The target is a bacterial flavodoxin-like domain-containing protein.

Target sequence: MSKIAVVYKSKYGATKKYAEWLSEDIGADLYLQDNCKVEILNSYDTIIYGGGIYASGIAGLSFIKKNYSKLKDKNITIFAVGASPYDEKAYNHLKEYNLSGDLENIKLFYLRGMFDLKNMTFKDKLLIGMLKGVLRKKDSSQFEPWEKALVESMDNVSDWTSRDNLKEIRKFLGV

Starting minibinder: MTAYDKISDSQKERFKNFLRTKVGLTDEEIEKYLKPIIDAMEGDPKKVEYILKKDDREYFLYFILPL

Predicted starting complex, target first:
């Protein structure tokens, strides 16, 4: 029976929810990335890393990148959590930006998280304000699918997390 | 000691020009948003240069979103 670790970094809680659900479903040990040294992972066969998406970066992914020489012989899977509905173009950009080079063959899953503007940091609210200004200059009939979905969610508190969203990850791991 | 202070004056000016000419921000919007944008990139010269090389409004918007 292979030994599995789930390591995560979560800003607003959605990534934490997914990491907790997944670790329960597959019997993995659960680690907050901030408390996880790479040496802890020596005894694991499979590493699942989960992070929220901020400025196209998967939060805390540098932990995997910096330690890749020690982890490359393990089975590594990544999930990224964002508030937008799945979009193939957006997924391909995320993968290209985060998992180029030696990491290009690592499997990446996208999971939809939460959106709650009132609970966002000041800096994140400023970036949303910039987006609103740019979109205001554009006819809504010309919105890309992700722009349309984002506008539809901006004024609402939404939680799209679901334990069922992990089914493809569970299938991929064979557990 | 902010992320903004870690990038060169040359990159800052090139990035302001990108925001003005390709993204369409006014000078007032650039003044308001430049530091938050650079902070989101962690003041990383490689990230800034990546966006400047793409030279693409839609890619920038997708890249910088906190979502």
């Amino acid at each position: 029976m292979s030994k599995i670790a789930v390591v995560y970094k979560s800003k607003y809680g959605a990534t934490k929810k997914y990491a907790e659900w997944l670790s329960e479903d597959i019997g993995a040990d659960l680690y907050l990335q901030d408390n996880c040294k790479v040496e802890i992972l020596n005894s694991y066969d499979t590493i699942i890393y989960g992070g929220g998406i901020y400025a196209s970066g998967i939060a805390g992914l540098s932990f995997i990148k910096k330690n890749y020489s020690k982890l490359k012989d393990k089975n590594i899977t990544i999930f990224a959590v964002g508030a937008s509905p799945y979009d193939e173009k957006a997924y391909n950009h995320l993968k290209e930006y985060n998992l180029s080079g030696d990491l290009e063959n690592i499997k990446l899953f996208y999971l939809r998280g939460m959106f709650d503007l009132k609970n966002m940091t000041f800096k994140d609210k400023l970036l949303i304000g910039m987006l609103k200004g740019v979109l205001r200059k554009k006819d809504s009939s010309q919105f890309e699918p992700w722009e349309k979905a984002l506008v539809e969610s901006m004024d609402n508190v939404s939680d799209w997390t679901s334990r069922d969203n992990l089914k493809e990850i569970r299938k991929f791991l064979g557990v | 000691m902010t992320a903004y202070d870690k990038i060169s004056d040359s990159q800052k000016e090139r990035f302001k020009n990108f925001l003005r000419t390709k993204v369409g921000l006014t000078d007032e919007e650039i003044e308001k948003y430049l530091k938050p944008i650079i902070d989101a990139m962690e003041g990383d010269p490689k990230k800034v240069e990546y966006i400047l090389k793409k030279d693409d409004r839609e890619y920038f918007l997708y890249f910088i979103l906190p979502l």

Every effect reported here rests on how a computer model rates the predicted interface, so structures and outcomes alike are computed, not measured.

What happens when I37V and R57K are made together? The mutant is a far poorer predicted binder than the starting design. Originally, Ile37 in the binder's second helix rests against target Met130, while Arg57 in its fourth helix sits near the like-charged target Lys138. Both changes look conservative, yet the mutant cannot be placed reliably on the target. Neither can be blamed alone, and both are dropped.

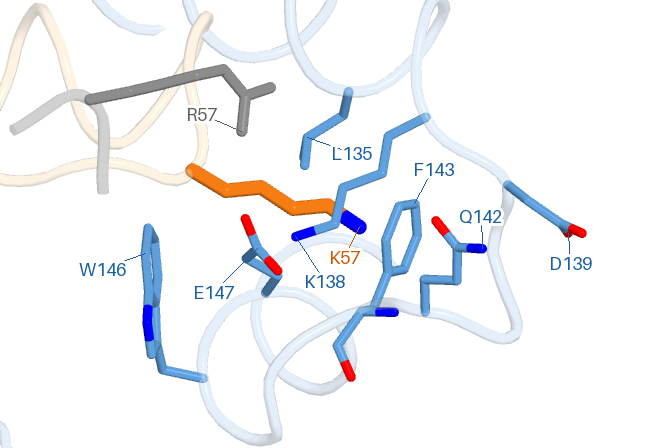
R57K laid onto the earlier pose, with the old side chain gray, the new one orange, and target residues including Lys138, Trp146 and Glu147 blue. Throughout, dashed lines are the polar contacts of just the one model drawn; the description keeps to bonds found in a majority of the models.

How do F63M and I64V fare, side by side in the fourth helix? The pair is computed to be strongly unfavorable. Binder Phe63 normally lies against target Ser56 and Tyr97 and hydrogen bonds to Ser56 through its backbone, while Ile64 only grazes target Ala55, Leu127 and Met130. Losing a ring and trimming its neighbor may leave too little bulk, but there is no dependable modelled complex to check.

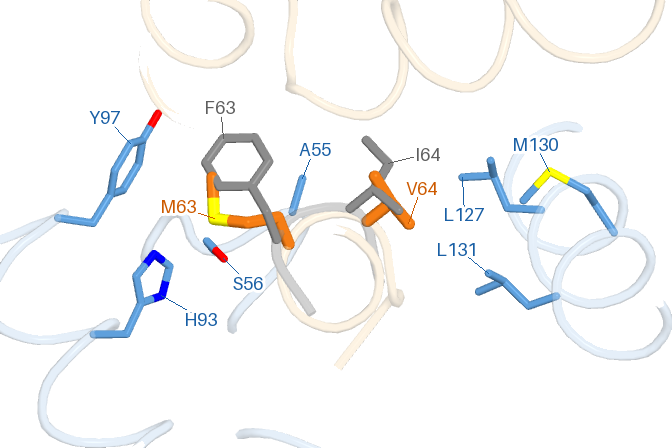
F63M and I64V near target Ala55, Ser56, Tyr97, Leu127 and Met130.

What about L61N, in the same helix? It is probably a poorer predicted binder, so the starting design stays. Binder Leu61 touches target Val134 and Trp146, whereas asparagine keeps only the tryptophan, and binder Leu65 also loses target Leu150. A polar amide is plausibly a worse match for this greasy patch.

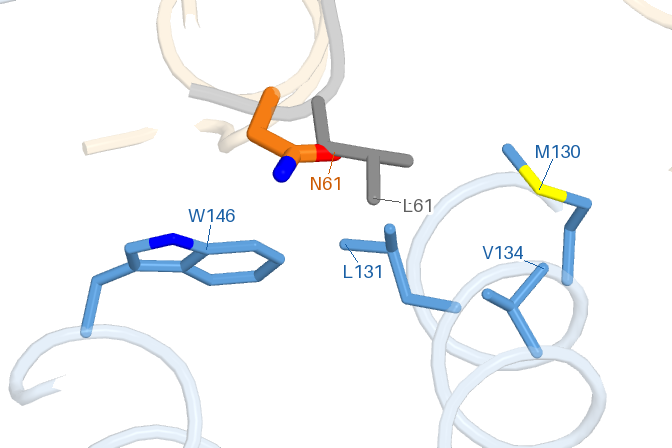
L61N beside target Met130, Leu131, Val134 and Trp146.

What comes of combining I64Q with L65F? The result is a much poorer predicted binder. In the running best, Leu65 sits in the tail after the fourth helix, touching target Leu131 and Leu150 and sharing a backbone hydrogen bond with target Ala55. The mutant has no trustworthy placement. A polar glutamine among the hydrophobic residues that binder Ile64 brushes could be responsible, as could a bulky ring in the tail.

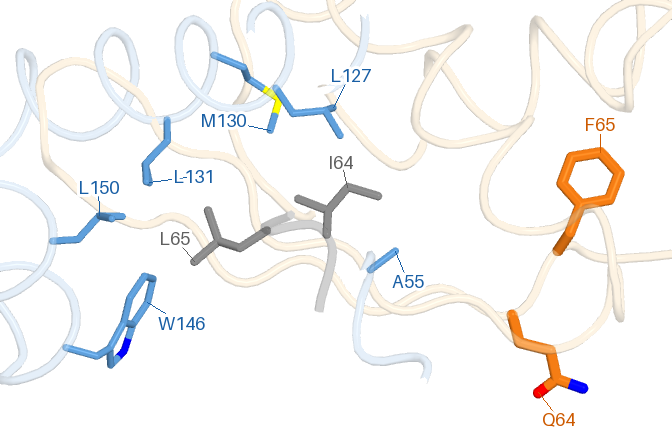
L65F and I64Q laid onto the earlier pose, near target Ala55, Leu127, Leu131 and Leu150.

How does Y62L affect the fourth helix? This change is computed to be favorable, and the mutant becomes the running best. Binder Tyr62 contacts target Ala90 and His93 and hydrogen bonds to the Ala90 backbone. Leucine gives up that bond but keeps Ala90 and reaches target Trp146, while binder Arg57 settles against target Lys138. Well-fitted hydrophobic packing seems to be worth more here than the hydrogen bond.

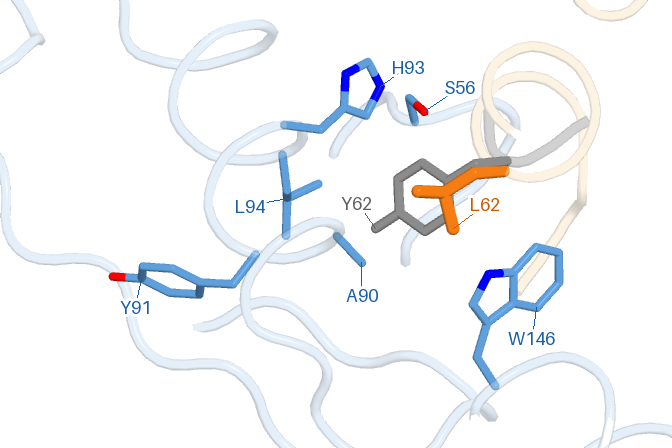
Y62L among target Ala90, His93, Leu94 and Trp146.

What does reversing a charge with R57D do? It makes a far poorer predicted binder. Binder Arg57 lies against target Lys138 despite their shared positive charge, so aspartate might seem a natural partner, yet no reliable complex emerges. Perhaps arginine's long side chain supplies packing that a short acid cannot. Charge pairing alone does not explain the result.

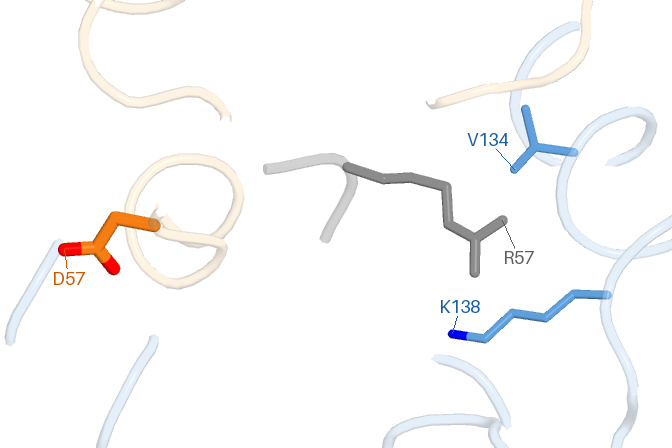
R57D laid onto the earlier pose, next to target Val134 and Lys138.

What if the second helix takes both P36V and A40H? The mutant is a better predicted binder, and both changes are carried forward. Binder Pro36 touches only target Leu126, while valine adds Lys123 and Leu127. Binder Ala40 scarcely reaches target Ala55 and Leu127, while histidine contacts both and also packs against and hydrogen bonds to target Tyr54. Broader coverage of the surface is a likely reason, though the credit cannot be divided between the changes.

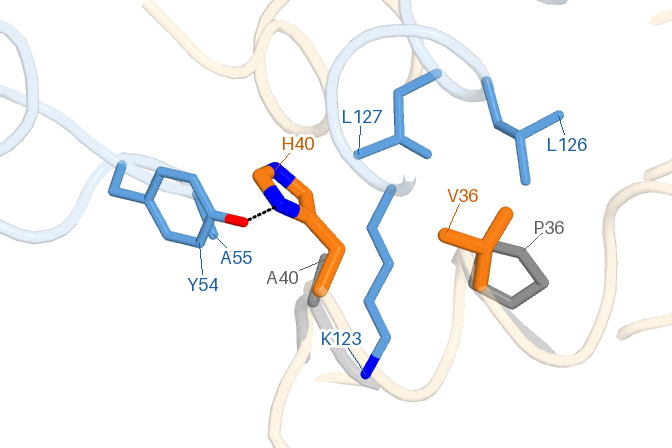
A40H and P36V facing target Tyr54, Ala55, Lys123, Leu126 and Leu127.

How does the pairing of K54T and P66Y turn out? It is computed to be unfavorable and is not kept. Binder position 54, in the third helix, only skims target His93 with either side chain. In the tail, Pro66 lies against target Asp124, Leu127 and Ile128, but tyrosine instead meets target Ile53, Ser84 and Ala90, hydrogen bonding to Ser84. Binder Phe63 also loses target Tyr97. New polar contacts appear elsewhere, but apparently do not repay the lost packing.

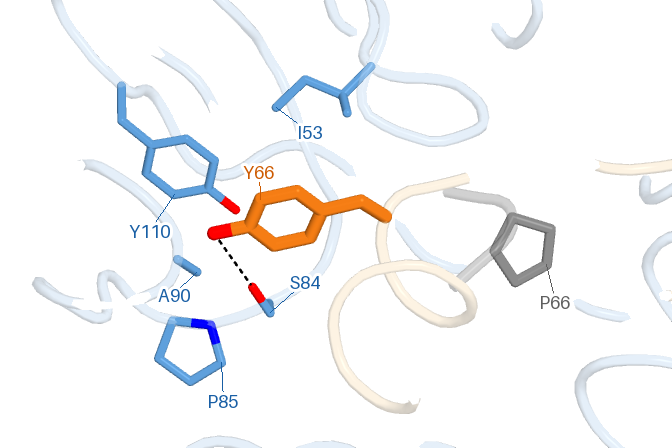
P66Y, with the old binder laid onto the new pose, near target Ile53, Ser84 and Ala90.

What follows from L62I, a swap between isomers? The change is computed to be strongly unfavorable. Binder Leu62 touches target Ala90 and Trp146, and isoleucine trades Ala90 for His93. The binder shifts, with its Tyr33 leaving target Leu126 and its Leu61 and Leu65 leaving target Leu131. Isoleucine branches closer to the backbone, so shape seems to matter here beyond simple greasiness.

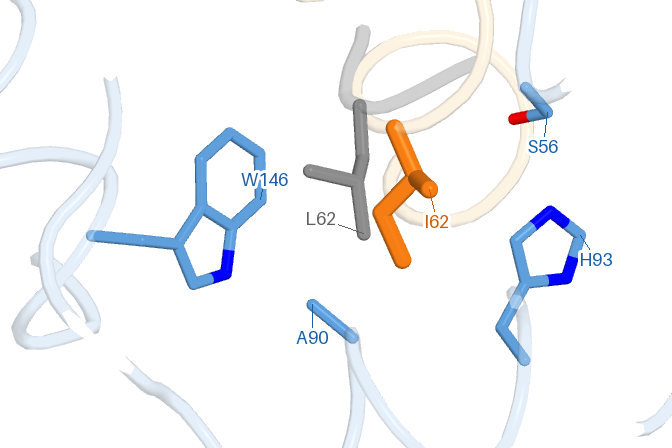
L62I among target Ser56, Ala90, His93 and Trp146.

How does V36M play out in the second helix? This mutant is a poorer predicted binder. Methionine retains valine's contacts with target Leu126 and Leu127 but loses Lys123. Three other binder residues also lose contacts: Leu25 with target Met130, Tyr33 with target Leu126, and Asp39 with target Lys123. A long, unbranched side chain may fit this spot less snugly.

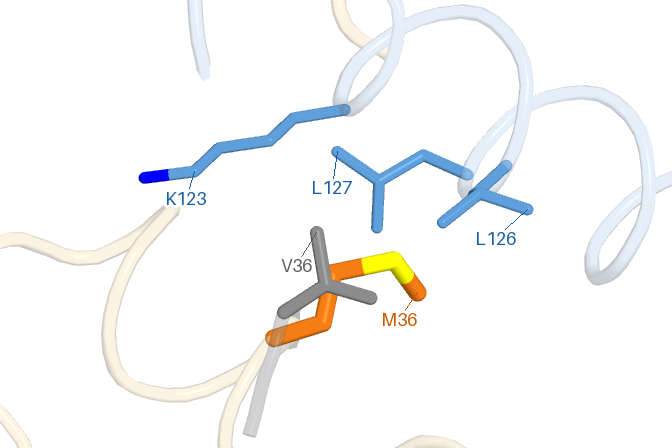
V36M against target Lys123, Leu126 and Leu127.

What is the effect of L25F, in the loop before the second helix? It is computed to be about neutral, so leucine stays. The ring keeps the contact with target Met130 and adds Val134. Elsewhere, binder Lys47 gains target Tyr97 and binder Phe63 gains a backbone bond to target Ser56, but binder Phe60 and Leu65 lose target Met130 and Leu131, respectively. The gains and losses may simply cancel.

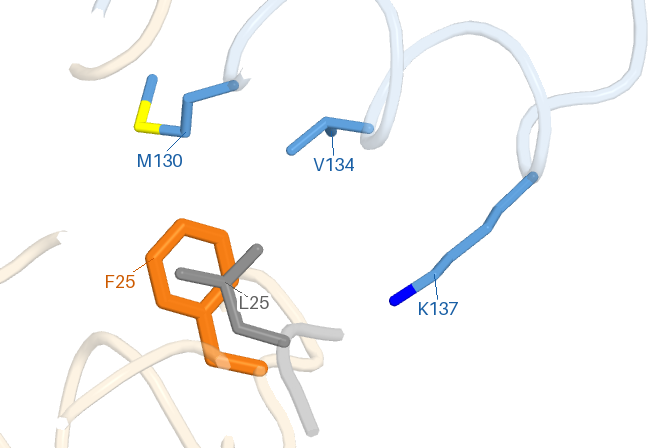
L25F near target Met130, Val134 and Lys137.

Where does V36L leave the design? Predicted binding is essentially unchanged, and valine is retained. Leucine touches the same target residues: Lys123, Leu126 and Leu127. The three contacts lost elsewhere with methionine disappear here too, so they are unlikely to explain methionine's setback. The likelier distinction is that valine and leucine both reach Lys123.

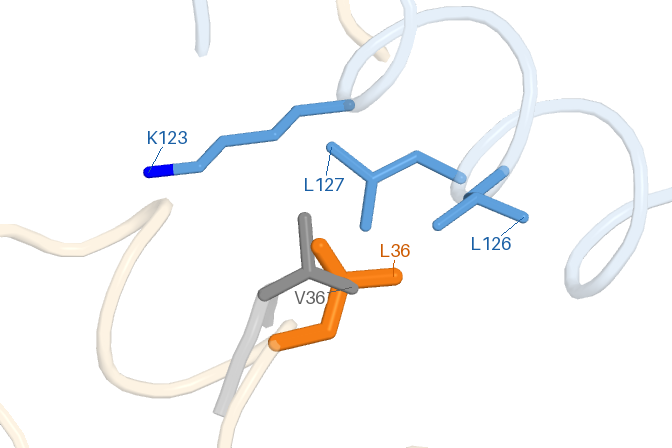
V36L against target Lys123, Leu126 and Leu127.

What does I37T do on its own? It yields a far poorer predicted binder. Binder Ile37 rests on target Met130, and with the smaller, more polar threonine the model finds no convincing arrangement. The position appears to need a full-sized hydrophobic side chain, which also fits the earlier double mutant carrying valine here.

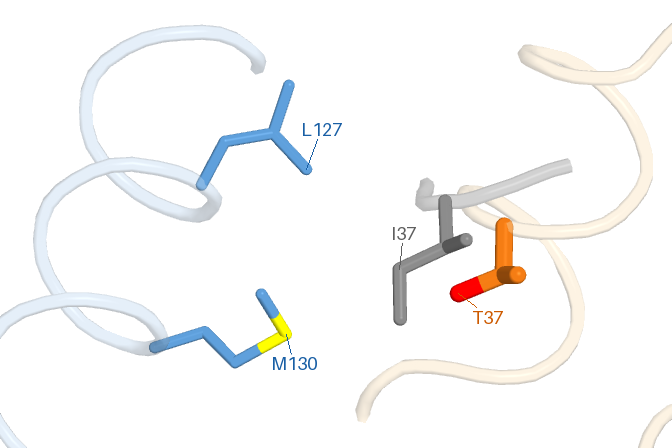
I37T laid onto the earlier pose, beside target Leu127 and Met130.

What happens with V36A and F63S together? The combination is computed to be unfavorable. Alanine loses valine's contact with target Lys123. Serine makes a backbone hydrogen bond to target Ala55 but gives up the ring's packing against target Ala55, Ser56 and Tyr97. Binder Glu58 also loses its salt bridge to target Lys138. Both side chains shrink, and either could account for the decline.

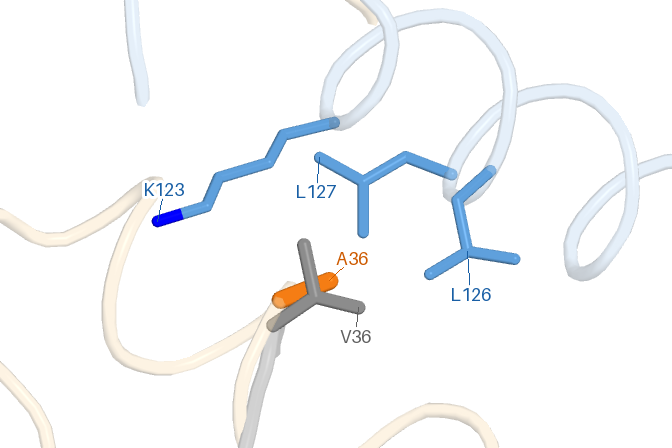
V36A against target Lys123, Leu126 and Leu127.

How does F63W compare with the running best? It is computed to be roughly neutral, and phenylalanine stays. Tryptophan lies against the same target residues, Ala55, Ser56 and Tyr97. This surface seems to accept either aromatic side chain, with no evident reward for the larger one.

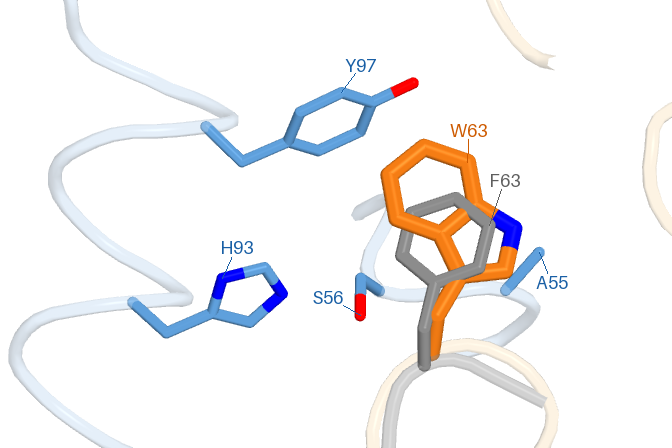
F63W near target Ala55, Ser56, His93 and Tyr97.

What does I64F do in the fourth helix? The mutant is a better predicted binder and becomes the running best. Binder Ile64 by now contacts target Leu127, Met130 and Leu131, and phenylalanine keeps both leucines while exchanging Met130 for Ala55. Binder His40 stops packing against target Tyr54, instead touching target Lys123 and hydrogen bonding to Asp124. The ring may fill this hydrophobic space more fully, though the nearby adjustments could contribute.

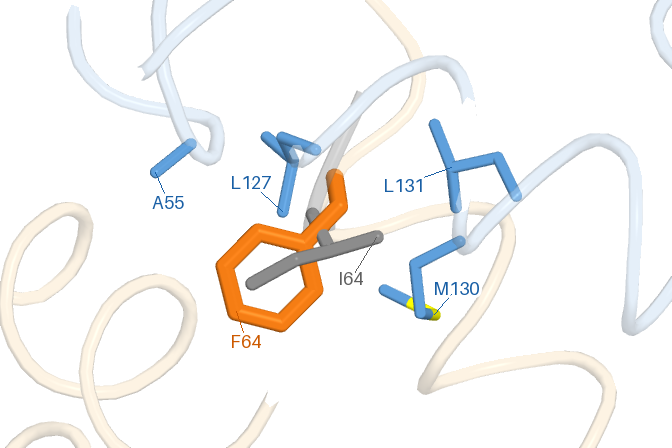
I64F among target Ala55, Leu127, Met130 and Leu131.

The best design overall carries P36V, A40H, Y62L and I64F. It is a far better predicted binder than the start, with a confidently modelled interface.

Final sequence: MTAYDKISDSQKERFKNFLRTKVGLTDEEIEKYLKVIIDHMEGDPKKVEYILKKDDREYFLLFFLPL

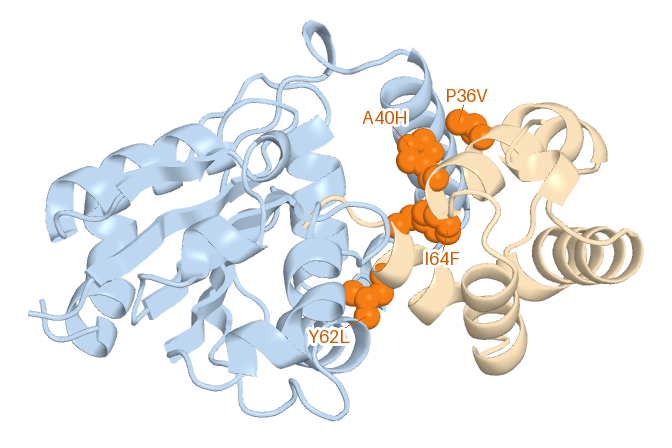
The whole final complex, with the target pale blue, the binder pale orange, and the side chains changed from the start as orange spheres.

For this target, the predictions favor hydrophobic coverage from the binder's second and fourth helices. In the second, they favor isoleucine at 37 against target Met130, and valine or leucine at 36 against target Lys123 and Leu126. Histidine at 40 adds packing and a hydrogen bond, though it is introduced only alongside P36V. In the fourth, they favor leucine at 62 by target Ala90 and Trp146, an aromatic ring at 63 on target Ser56 and Tyr97, phenylalanine at 64 among target Ala55, Leu127 and Leu131, and probably leucine at 61 on target Val134 and Trp146.

Around this core, the binder's hydrophobic tail adds packing, and its Glu29, Asp39 and Glu58 form modelled salt bridges with target Lys137, Lys123 and Lys138, respectively, although no mutant changes those acids. The predictions argue against threonine at binder position 37, methionine at 36, isoleucine at 62 and, less firmly, asparagine at 61. Paired changes also cast doubt on small or polar side chains at 63 and 64 and on aromatic rings at 65 and 66. At 57 they favor keeping arginine over aspartate, even with a target lysine next door.